The target is a predicted SnoaL-like aldol condensation-catalyzing enzyme from Glycomyces.

Target sequence: MTTDKKQIIRTALAELFGSGGTDALEPYLKDDFTDRGPGIVASGKDEWLEAVRRIPAADMKIEIRLLLEDGDHVTMLSRRWLPWAGHWIAAADVWRFEGDRIAEHVEVFQPIPEDAAAPVPHSLMP

Starting nanobody, numbered sequentially along the chain: QVQLVESGGGLVQTGDSLRLSCAASGRTYLIVMMGWFRQAPGKERELVAAIKLYKGPTYYADFAKGRFTISRDNAKNMLYLRMSSLKPEDTAVYYCAAATRFTDDYGESEYDYWGQGTQVTVSS

A model of the two together, with the target as the first chain:
């Protein structure tokens, strides 16, 4: 049976940015899962789960521009609305799997300037 | 990187009002909470008030309730502390602080960025 890593990520993101929940993702995280990014730095699954519950993810918006799988990695480019900042950001995320479990996540992002024209349709970046 | 610069301190008399300002610059979209702290000579730095930038409550230390108001102008990236009915025991250096990770706490360890401080002196 081949694990559909992209579907795991899509399902997890749909729950997170829908209700703010993590039930779909939690069984796929390794106990020693690590996260490094501007909003969360966590060493371990339990630390990550506590951190993410404090983020108002249900009030954010996500627009996935690209979701790719290559071997053990899933890479995403997306736009996100940060309600606390009143800004869209362009974000890149990489998840590294070990088997059917997620071992690591890394996120980077930058702001999308407010005075930029609306993003070009189908563009990966503004 | 976030930079914070306080202003508005000075010498005032008991009963006066004063408004402190804090200008934030740099990667300000990372900020999720801001606070005011103060440190009197010979004392530990203490929380005065904190504001969560999104849908969170404001916090006031007991000595600040009813006298101090924390507020933010998001468009200008400014944090304010309006202090009224000032007393000599409010004499301190006041610091602006910013946190970039969501947290349930308001304590000093939650803040990643700090200003250099502005002196407030309240005379009898």
């Amino acid at each position: 049976m081949t694990t559909d890593k992209k579907q795991i990520i899509r399902t997890a993101l749909a729950e997170l940015f829908g209700s703010g929940g993590t039930d779909a993702l939690e069984p796929y995280l390794k106990d020693d899962f690590t996260d490094r990014g501007p909003g969360i730095v966590a060493s371990g699954k339990d630390e990550w789960l506590e951190a993410v519950r404090r983020i108002p993810a249900a009030d954010m918006k996500i627009e996935i521009r690209l979701l790719l799988e290559d071997g053990d990695h899933v890479t995403m480019l997306s736009r996100r609305w940060l309600p606390w900042a009143g800004h869209w950001i362009a974000a890149a995320d990489v998840w590294r799997f070990e088997g059917d479990r997620i071992a690591e996540h890394v996120e980077v992002f930058q702001p999308i300037p407010e005075d930029a024209a609306a993003p070009v349709p189908h563009s990966l970046m503004p | 990187q976030v930079q914070l610069v306080e202003s508005g301190g000075g010498l005032v008399q008991t009963g006066d009002s004063l408004r402190l300002s804090c200008a934030a610059s740099g990667r300000t979209y990372l900020i999720v909470m801001m606070g005011w702290f103060r440190q009197a000579p010979g004392k530990e730095r203490e929380l005065v008030a904190a504001i969560k930038l999104y849908k969170g409550p404001t916090y006031y230390a007991d000595f600040a309730k009813g006298r101090f108001t924390i507020s933010r102008d998001n468009a200008k990236n400014m944090l304010y502390l309006r202090m009224s009915s000032l007393k000599p025991e409010d004499t301190a250096v006041y610091y602006c602080a910013a946190a970039t990770r969501f947290t349930d706490d308001y304590g000093e360890s939650e803040y990643d960025y700090w200003g250099q401080g502005t002196q407030v002196t309240v005379s009898s």

Every structure and outcome here is a computed prediction, untested by experiment.

What happens with Y54D+D104E? The binder's Tyr54, in CDR2, lies against the target's Pro56, Asp59, Pro83 and Trp84 and hydrogen bonds to Asp59, while Asp104, in CDR3, grazes the target's Arg54. The mutant is predicted to diminish binding. Asp54 reaches only Pro56 and Trp84, and Glu104 gains nothing. The binder also loses a backbone hydrogen bond from Tyr29 to Trp84 and a salt bridge from Lys55 to Asp59. A negative charge probably sits poorly beside the acidic Asp59.

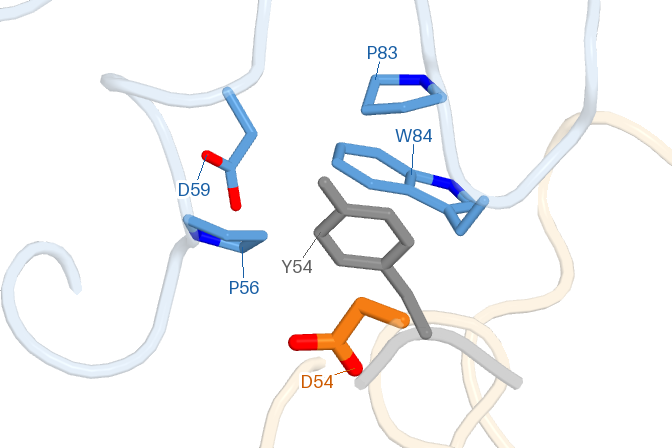
Y54D with the target's Pro56, Asp59, Pro83 and Trp84 in blue, the old side chain in gray and the new one in orange. Each close-up shows one of several predicted models, with close polar atoms joined by dashes; the discussion ignores those that don't recur across predictions.

How does L30F+Y54A fare? It replaces the same tyrosine along with CDR1's Leu30, which contacts the target's Pro38 and Phe109. The pair is predicted to be strongly deleterious. Phe30 keeps both of leucine's partners, but Ala54 touches only Trp84. The likelier culprit is alanine, which can neither cover the two prolines nor bond to Asp59.

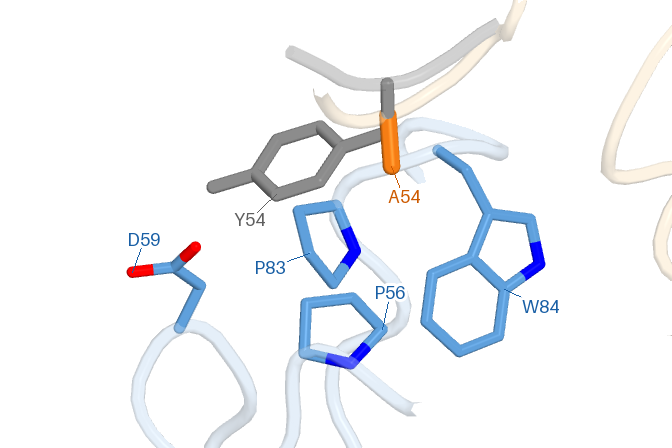
Y54A with the target's Pro56, Asp59, Pro83 and Trp84.

What about Y54G+F102N? Alongside Tyr54, this alters CDR3's Phe102, which nestles against the target's Arg54, Ile55, Pro56 and Trp84. Predicted binding falls sharply, and the nanobody cannot be placed reliably. Losing two aromatic rings plausibly strips away too much nonpolar surface, though their separate costs are unknown.

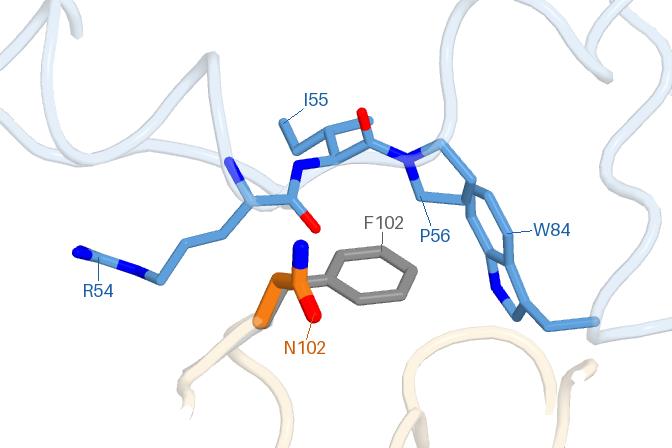
F102N overlaid on the earlier design's pose, with the target's Arg54, Ile55, Pro56 and Trp84.

What does Y29I do alone? Tyr29, in CDR1, rests on the target's Phe109 and Pro111 and makes the backbone hydrogen bond to Trp84. The change is predicted to boost binding, and this mutant becomes the best design so far. Ile29 gives up the hydrogen bond but keeps Phe109 and Pro111 and adds the target's Leu82, Ala85 and His87. A compact, branched side chain seems to settle into this largely hydrophobic patch better than a long ring does.

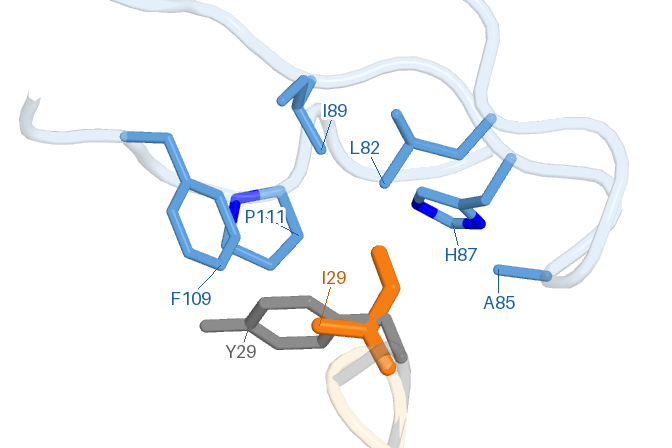
Y29I with the target's Leu82, Ala85, His87, Ile89, Phe109 and Pro111.

With Ile29 in place, what comes of K55P+F102L? CDR2's Lys55 forms the salt bridge to the target's Asp59, and Phe102 sits by the target's Pro56 and Trp84. The mutant is predicted to diminish binding greatly, with no dependable binding mode. Proline removes a charge and constrains the backbone, while leucine lacks phenylalanine's flat face. Either could be responsible.

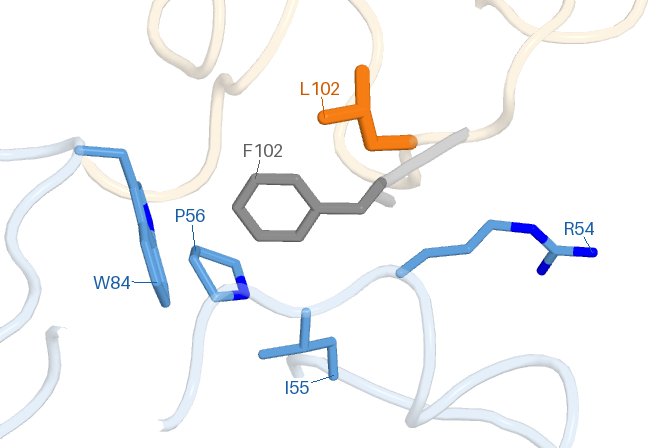
F102L overlaid on the earlier design's pose, with the target's Arg54, Ile55, Pro56 and Trp84.

How does CDR2 respond to L53F+P57I? The binder's Leu53 only brushes the target's Trp84, and Pro57 has no lasting partner. Together the changes are predicted to be beneficial, and both join the best design so far. Phe53 now leans on Trp84, while Ile57 stays clear of the target. The binder's Tyr54 loses its Trp84 contact, and the Lys55 salt bridge disappears. Contact between the aromatic rings may outweigh these losses, but removing proline could also let the loop adjust.

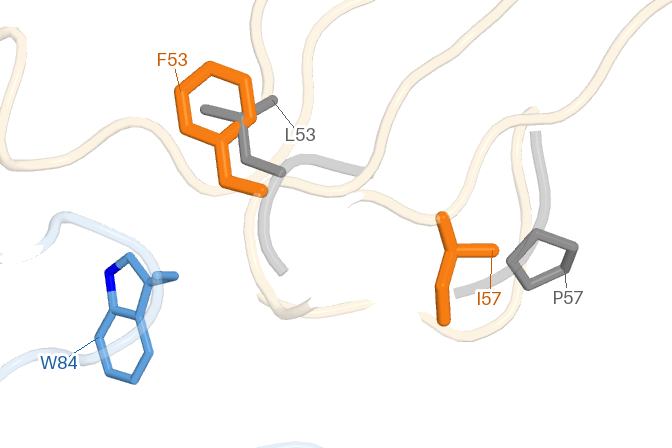
L53F+P57I with the target's Trp84.

What follows from F53L+F102Y? The binder's Phe53 and Phe102 both touch the target's Trp84, and Phe102 also meets Arg54, Ile55 and Pro56. This pair is predicted to be highly deleterious, and the arrangement of the complex becomes uncertain. Removing one ring from Trp84 while adding a polar hydroxyl to the other may unsettle the packing there.

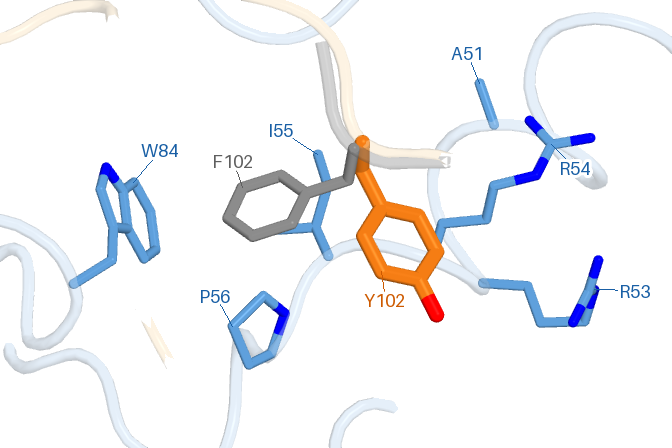
F102Y overlaid on the earlier design's pose, with nearby target residues including Arg54, Ile55, Pro56 and Trp84.

Where does R27M+I29V lead? CDR1's Arg27 lies against the target's Phe109 and hydrogen bonds to its backbone. Ile29 at this point contacts the target's Leu82, His87, Ile89, Phe109 and Pro111. The mutant is predicted to be neutral and is not carried forward. Met27 trades the hydrogen bond for contact with Pro111, and Val29 loses Leu82 and Ile89 but picks up Ala85. Both remain nonpolar partners for Phe109, which may explain the even exchange.

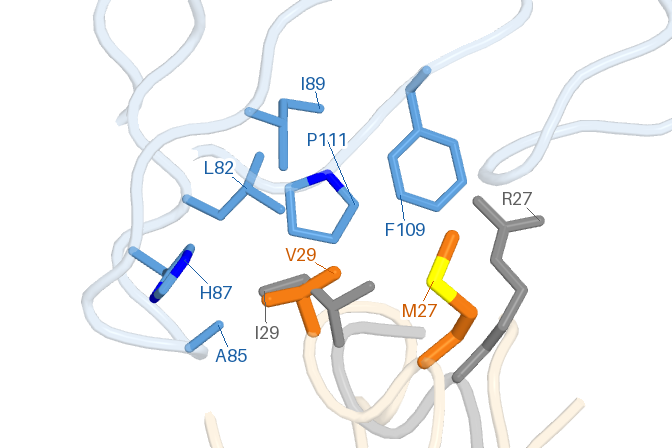
R27M+I29V with the target's Leu82, Ala85, His87, Ile89, Phe109 and Pro111.

What is the effect of I29Y+F53L? It restores two starting residues, replacing Ile29 in the patch around the target's Leu82 and Phe53 beside the target's Trp84. The result is a large predicted loss of binding, with no trustworthy placement. Only Ile57 now differs from the start, which suggests that P57I cannot sustain the earlier gains by itself.

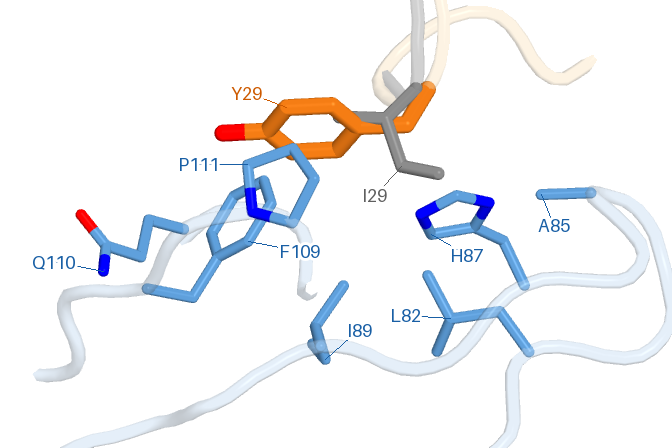
I29Y overlaid on the earlier design's pose, with target residues including Leu82, His87, Phe109 and Pro111.

How about I29K+F102Y? The binder's Ile29 contacts the target's Leu82, Ile89 and Phe109, among others, and Phe102 lies between the target's Ile55, Pro56 and Trp84. The changes are predicted to diminish binding severely, leaving the complex poorly defined. Burying a charged lysine among hydrophobic residues is usually costly, although Tyr102 may share the blame.

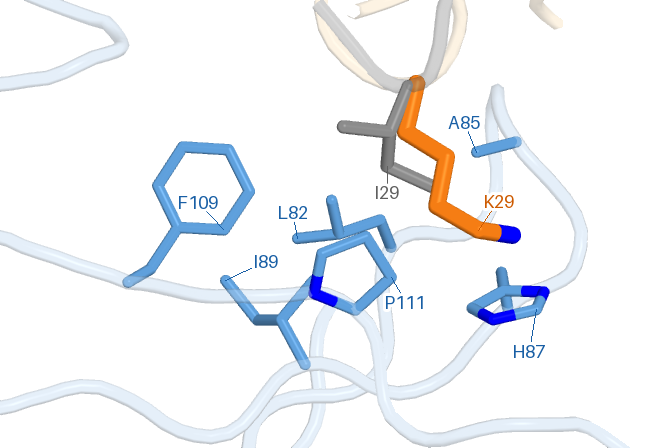
I29K overlaid on the earlier design's pose, with target residues including Leu82, His87, Ile89 and Phe109.

What does R27M+Y54V bring? The binder's Arg27 bonds to the backbone of the target's Phe109, and Tyr54 covers the target's Pro56, Asp59 and Pro83, hydrogen bonding to Asp59. The mutant is predicted to be strongly deleterious. Met27 again touches Phe109 and Pro111. Val54 reaches only Pro56 and Trp84, and the binder's Phe53 loses its hold on Trp84. Since R27M was tolerated alongside I29V, suspicion falls on valine, which is short and has no polar group to offer Asp59.

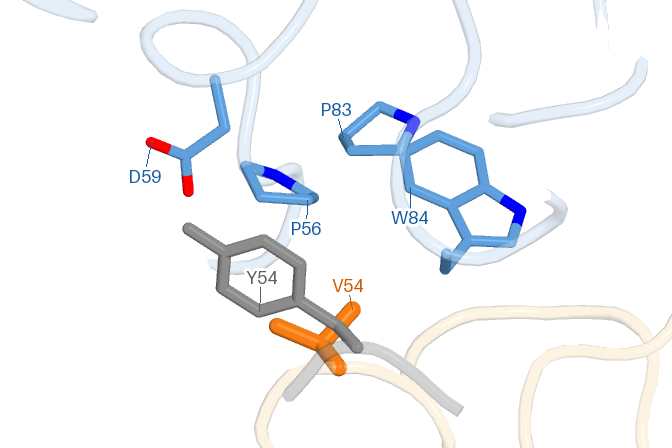
Y54V with the target's Pro56, Asp59, Pro83 and Trp84.

What happens with K55F? In the best design so far, Lys55 only skims the target's Asp59. This single change is predicted to diminish binding markedly, and no convincing complex emerges. So faint a contact does not explain the loss. Perhaps a bulky hydrophobic ring disturbs CDR2 or suits the acidic neighborhood poorly.

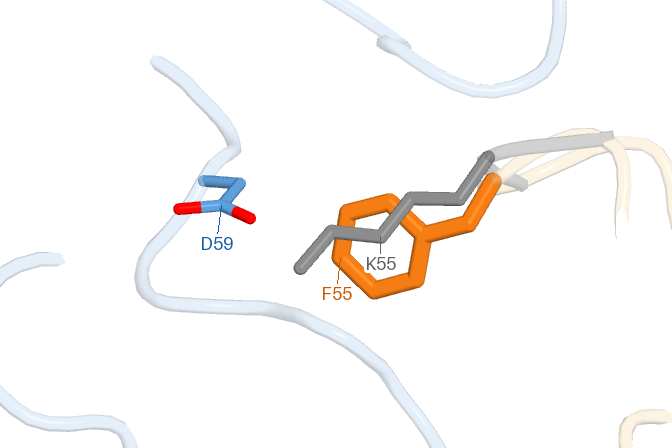
K55F overlaid on the earlier design's pose, with the target's Asp59.

How does Y54H+G56D turn out? The binder's Tyr54 spans the target's Pro56 and Pro83 and bonds to Asp59, while Gly56 makes no consistent contact. The pair is predicted to boost binding, giving a new best design so far. His54 preserves all those interactions, Asp56 stays off the target, and the binder's Asp104 gains contact with the target's Arg54. Histidine offers a ring and a hydrogen bond donor in less space, which may let the loops seat better. An indirect contribution from Asp56 is also possible.

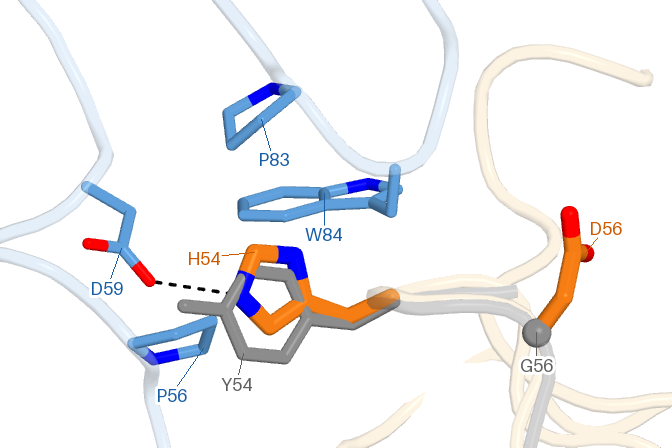
Y54H+G56D with the target's Pro56, Asp59, Pro83 and Trp84.

What results from H54L+R101Y? His54 now supplies the hydrogen bond to the target's Asp59, and CDR3's Arg101 touches the target's Val41. The mutant is predicted to be deleterious. Leu54 still meets Pro56, Asp59 and Pro83 but cannot form the bond, and Tyr101 contacts the target's Gly39 instead of Val41. New contacts from the binder's Arg27 to Phe109 and Ile29 to Pro111 do not compensate. The missing hydrogen bond is a plausible cause, though R101Y may matter too.

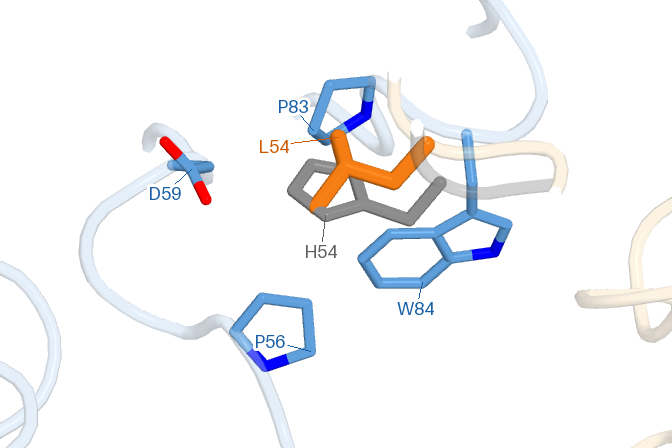
H54L with the target's Pro56, Asp59, Pro83 and Trp84.

What do two tyrosines do in L30Y+F53Y? The binder's Leu30 rests on the target's Phe109, and Phe53 on Trp84. Their replacement is predicted to be neutral, so the best design so far stands. Tyr30 adds the target's Pro38 and a hydrogen bond to the Phe109 backbone, while Arg27 loses its own bond to that backbone. Tyr53 stays on Trp84, and Ile29 gains Pro111. One hydrogen bond apparently substitutes for another, and either ring seems to serve at binder position 53.

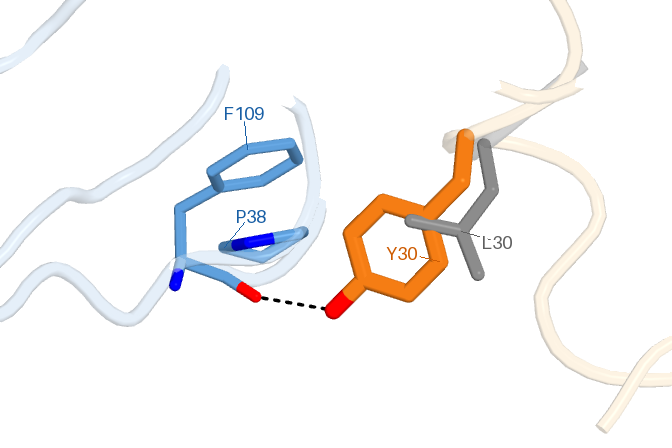
L30Y with the target's Pro38 and Phe109.

And what of I29Y+H54Y? The binder's Ile29 contacts the target's Leu82, His87, Ile89 and Phe109, and His54 bonds to Asp59 beside the two prolines. Returning both to tyrosine is predicted to diminish binding. Tyr54 matches histidine's contacts, but Tyr29 lies along the target's Phe109, Gln110 and Pro111, leaving Leu82, His87 and Ile89 behind. That retreat is the likelier cause, in line with the result for Y29I alone.

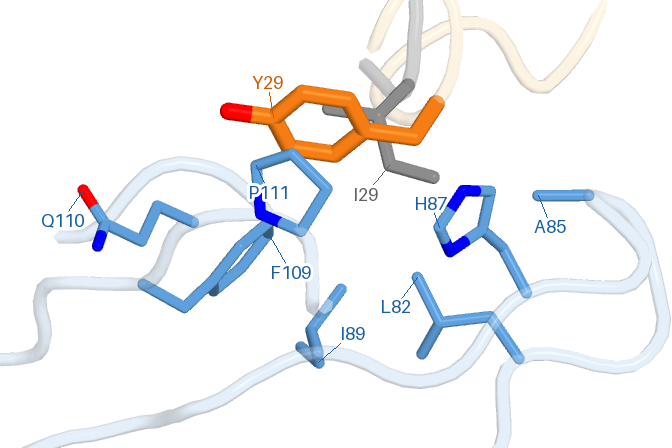
I29Y with the target's Leu82, Ala85, His87, Ile89, Phe109, Gln110 and Pro111.

How does CDR3 take R101W+F102L? Arg101 touches the target's Val41, and Phe102 fits against the target's Arg54, Ile55, Pro56 and Trp84. The pair is predicted to be severely deleterious, and the nanobody's position is left unresolved. Leu102 has now appeared in two mutants with large predicted losses, hinting that the ring matters, although a bulky Trp101 could also disrupt the loop.

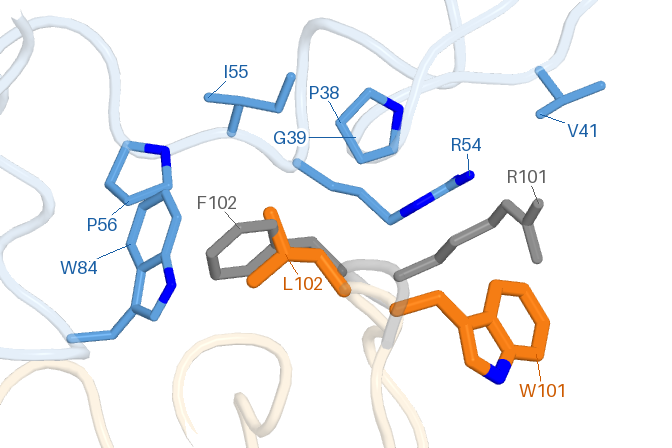
R101W+F102L overlaid on the earlier design's pose, with target residues including Val41, Arg54, Pro56 and Trp84.

What does F53L+F102Y do now that His54 and Asp56 are present? Both of the binder's phenylalanines still contact the target's Trp84. The mutant is again predicted to diminish binding greatly. Leu53 scarcely reaches Trp84, whereas Tyr102 keeps all four of phenylalanine's partners. Ile29 gains Pro111 and the Lys55 salt bridge to Asp59 returns, without rescuing the design. Weaker packing on Trp84 and a poorly accommodated hydroxyl may both contribute, but the contacts do not fully account for so large a drop.

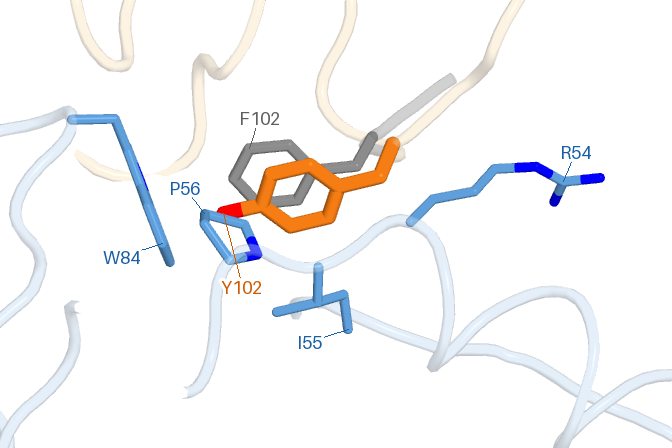
F102Y with the target's Arg54, Ile55, Pro56 and Trp84.

The best design overall carries Y29I+L53F+Y54H+G56D+P57I. It is predicted to bind far better than the starting nanobody, and its interface is modelled with confidence.

Final sequence: QVQLVESGGGLVQTGDSLRLSCAASGRTILIVMMGWFRQAPGKERELVAAIKFHKDITYYADFAKGRFTISRDNAKNMLYLRMSSLKPEDTAVYYCAAATRFTDDYGESEYDYWGQGTQVTVSS

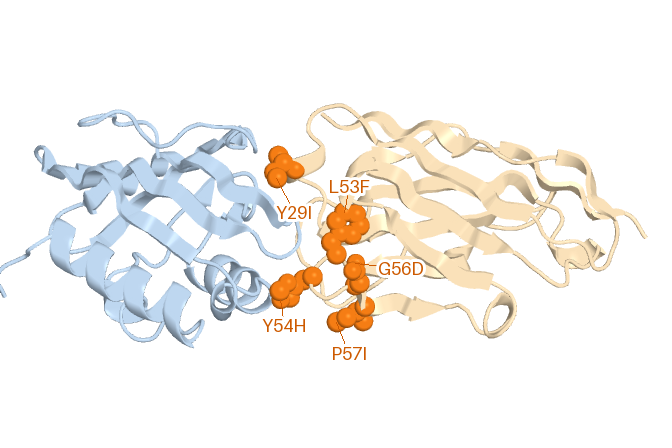
The final complex, with the target in pale blue, the binder in pale orange and the side chains that differ from the start as orange spheres.

What, then, does this target want from a binder? The predictions favor a compact, branched hydrophobic residue at binder position 29, facing the target's Leu82, His87, Ile89 and Phe109. They favor aromatic cover for the target's Trp84, with phenylalanine or tyrosine at binder position 53 and phenylalanine at 102. At binder position 54, they favor a ring that lies against the target's Pro56 and Pro83 and hydrogen bonds to Asp59, as histidine does in the best design.

Around this core, the binder's Arg27 and Leu30 engage the target's Phe109, Val32 touches Trp84, and Arg101 meets Val41. The binder's Asp104 forms a salt bridge with the target's Arg54, and framework Asn74 bonds to the backbone of the target's Ala85.

The predictions argue against tyrosine or lysine at binder position 29, small, aliphatic or acidic residues at 54, phenylalanine or proline at 55, and replacing Phe102. Only Y29I and K55F were tried alone, so the other preferences are inferred from paired changes.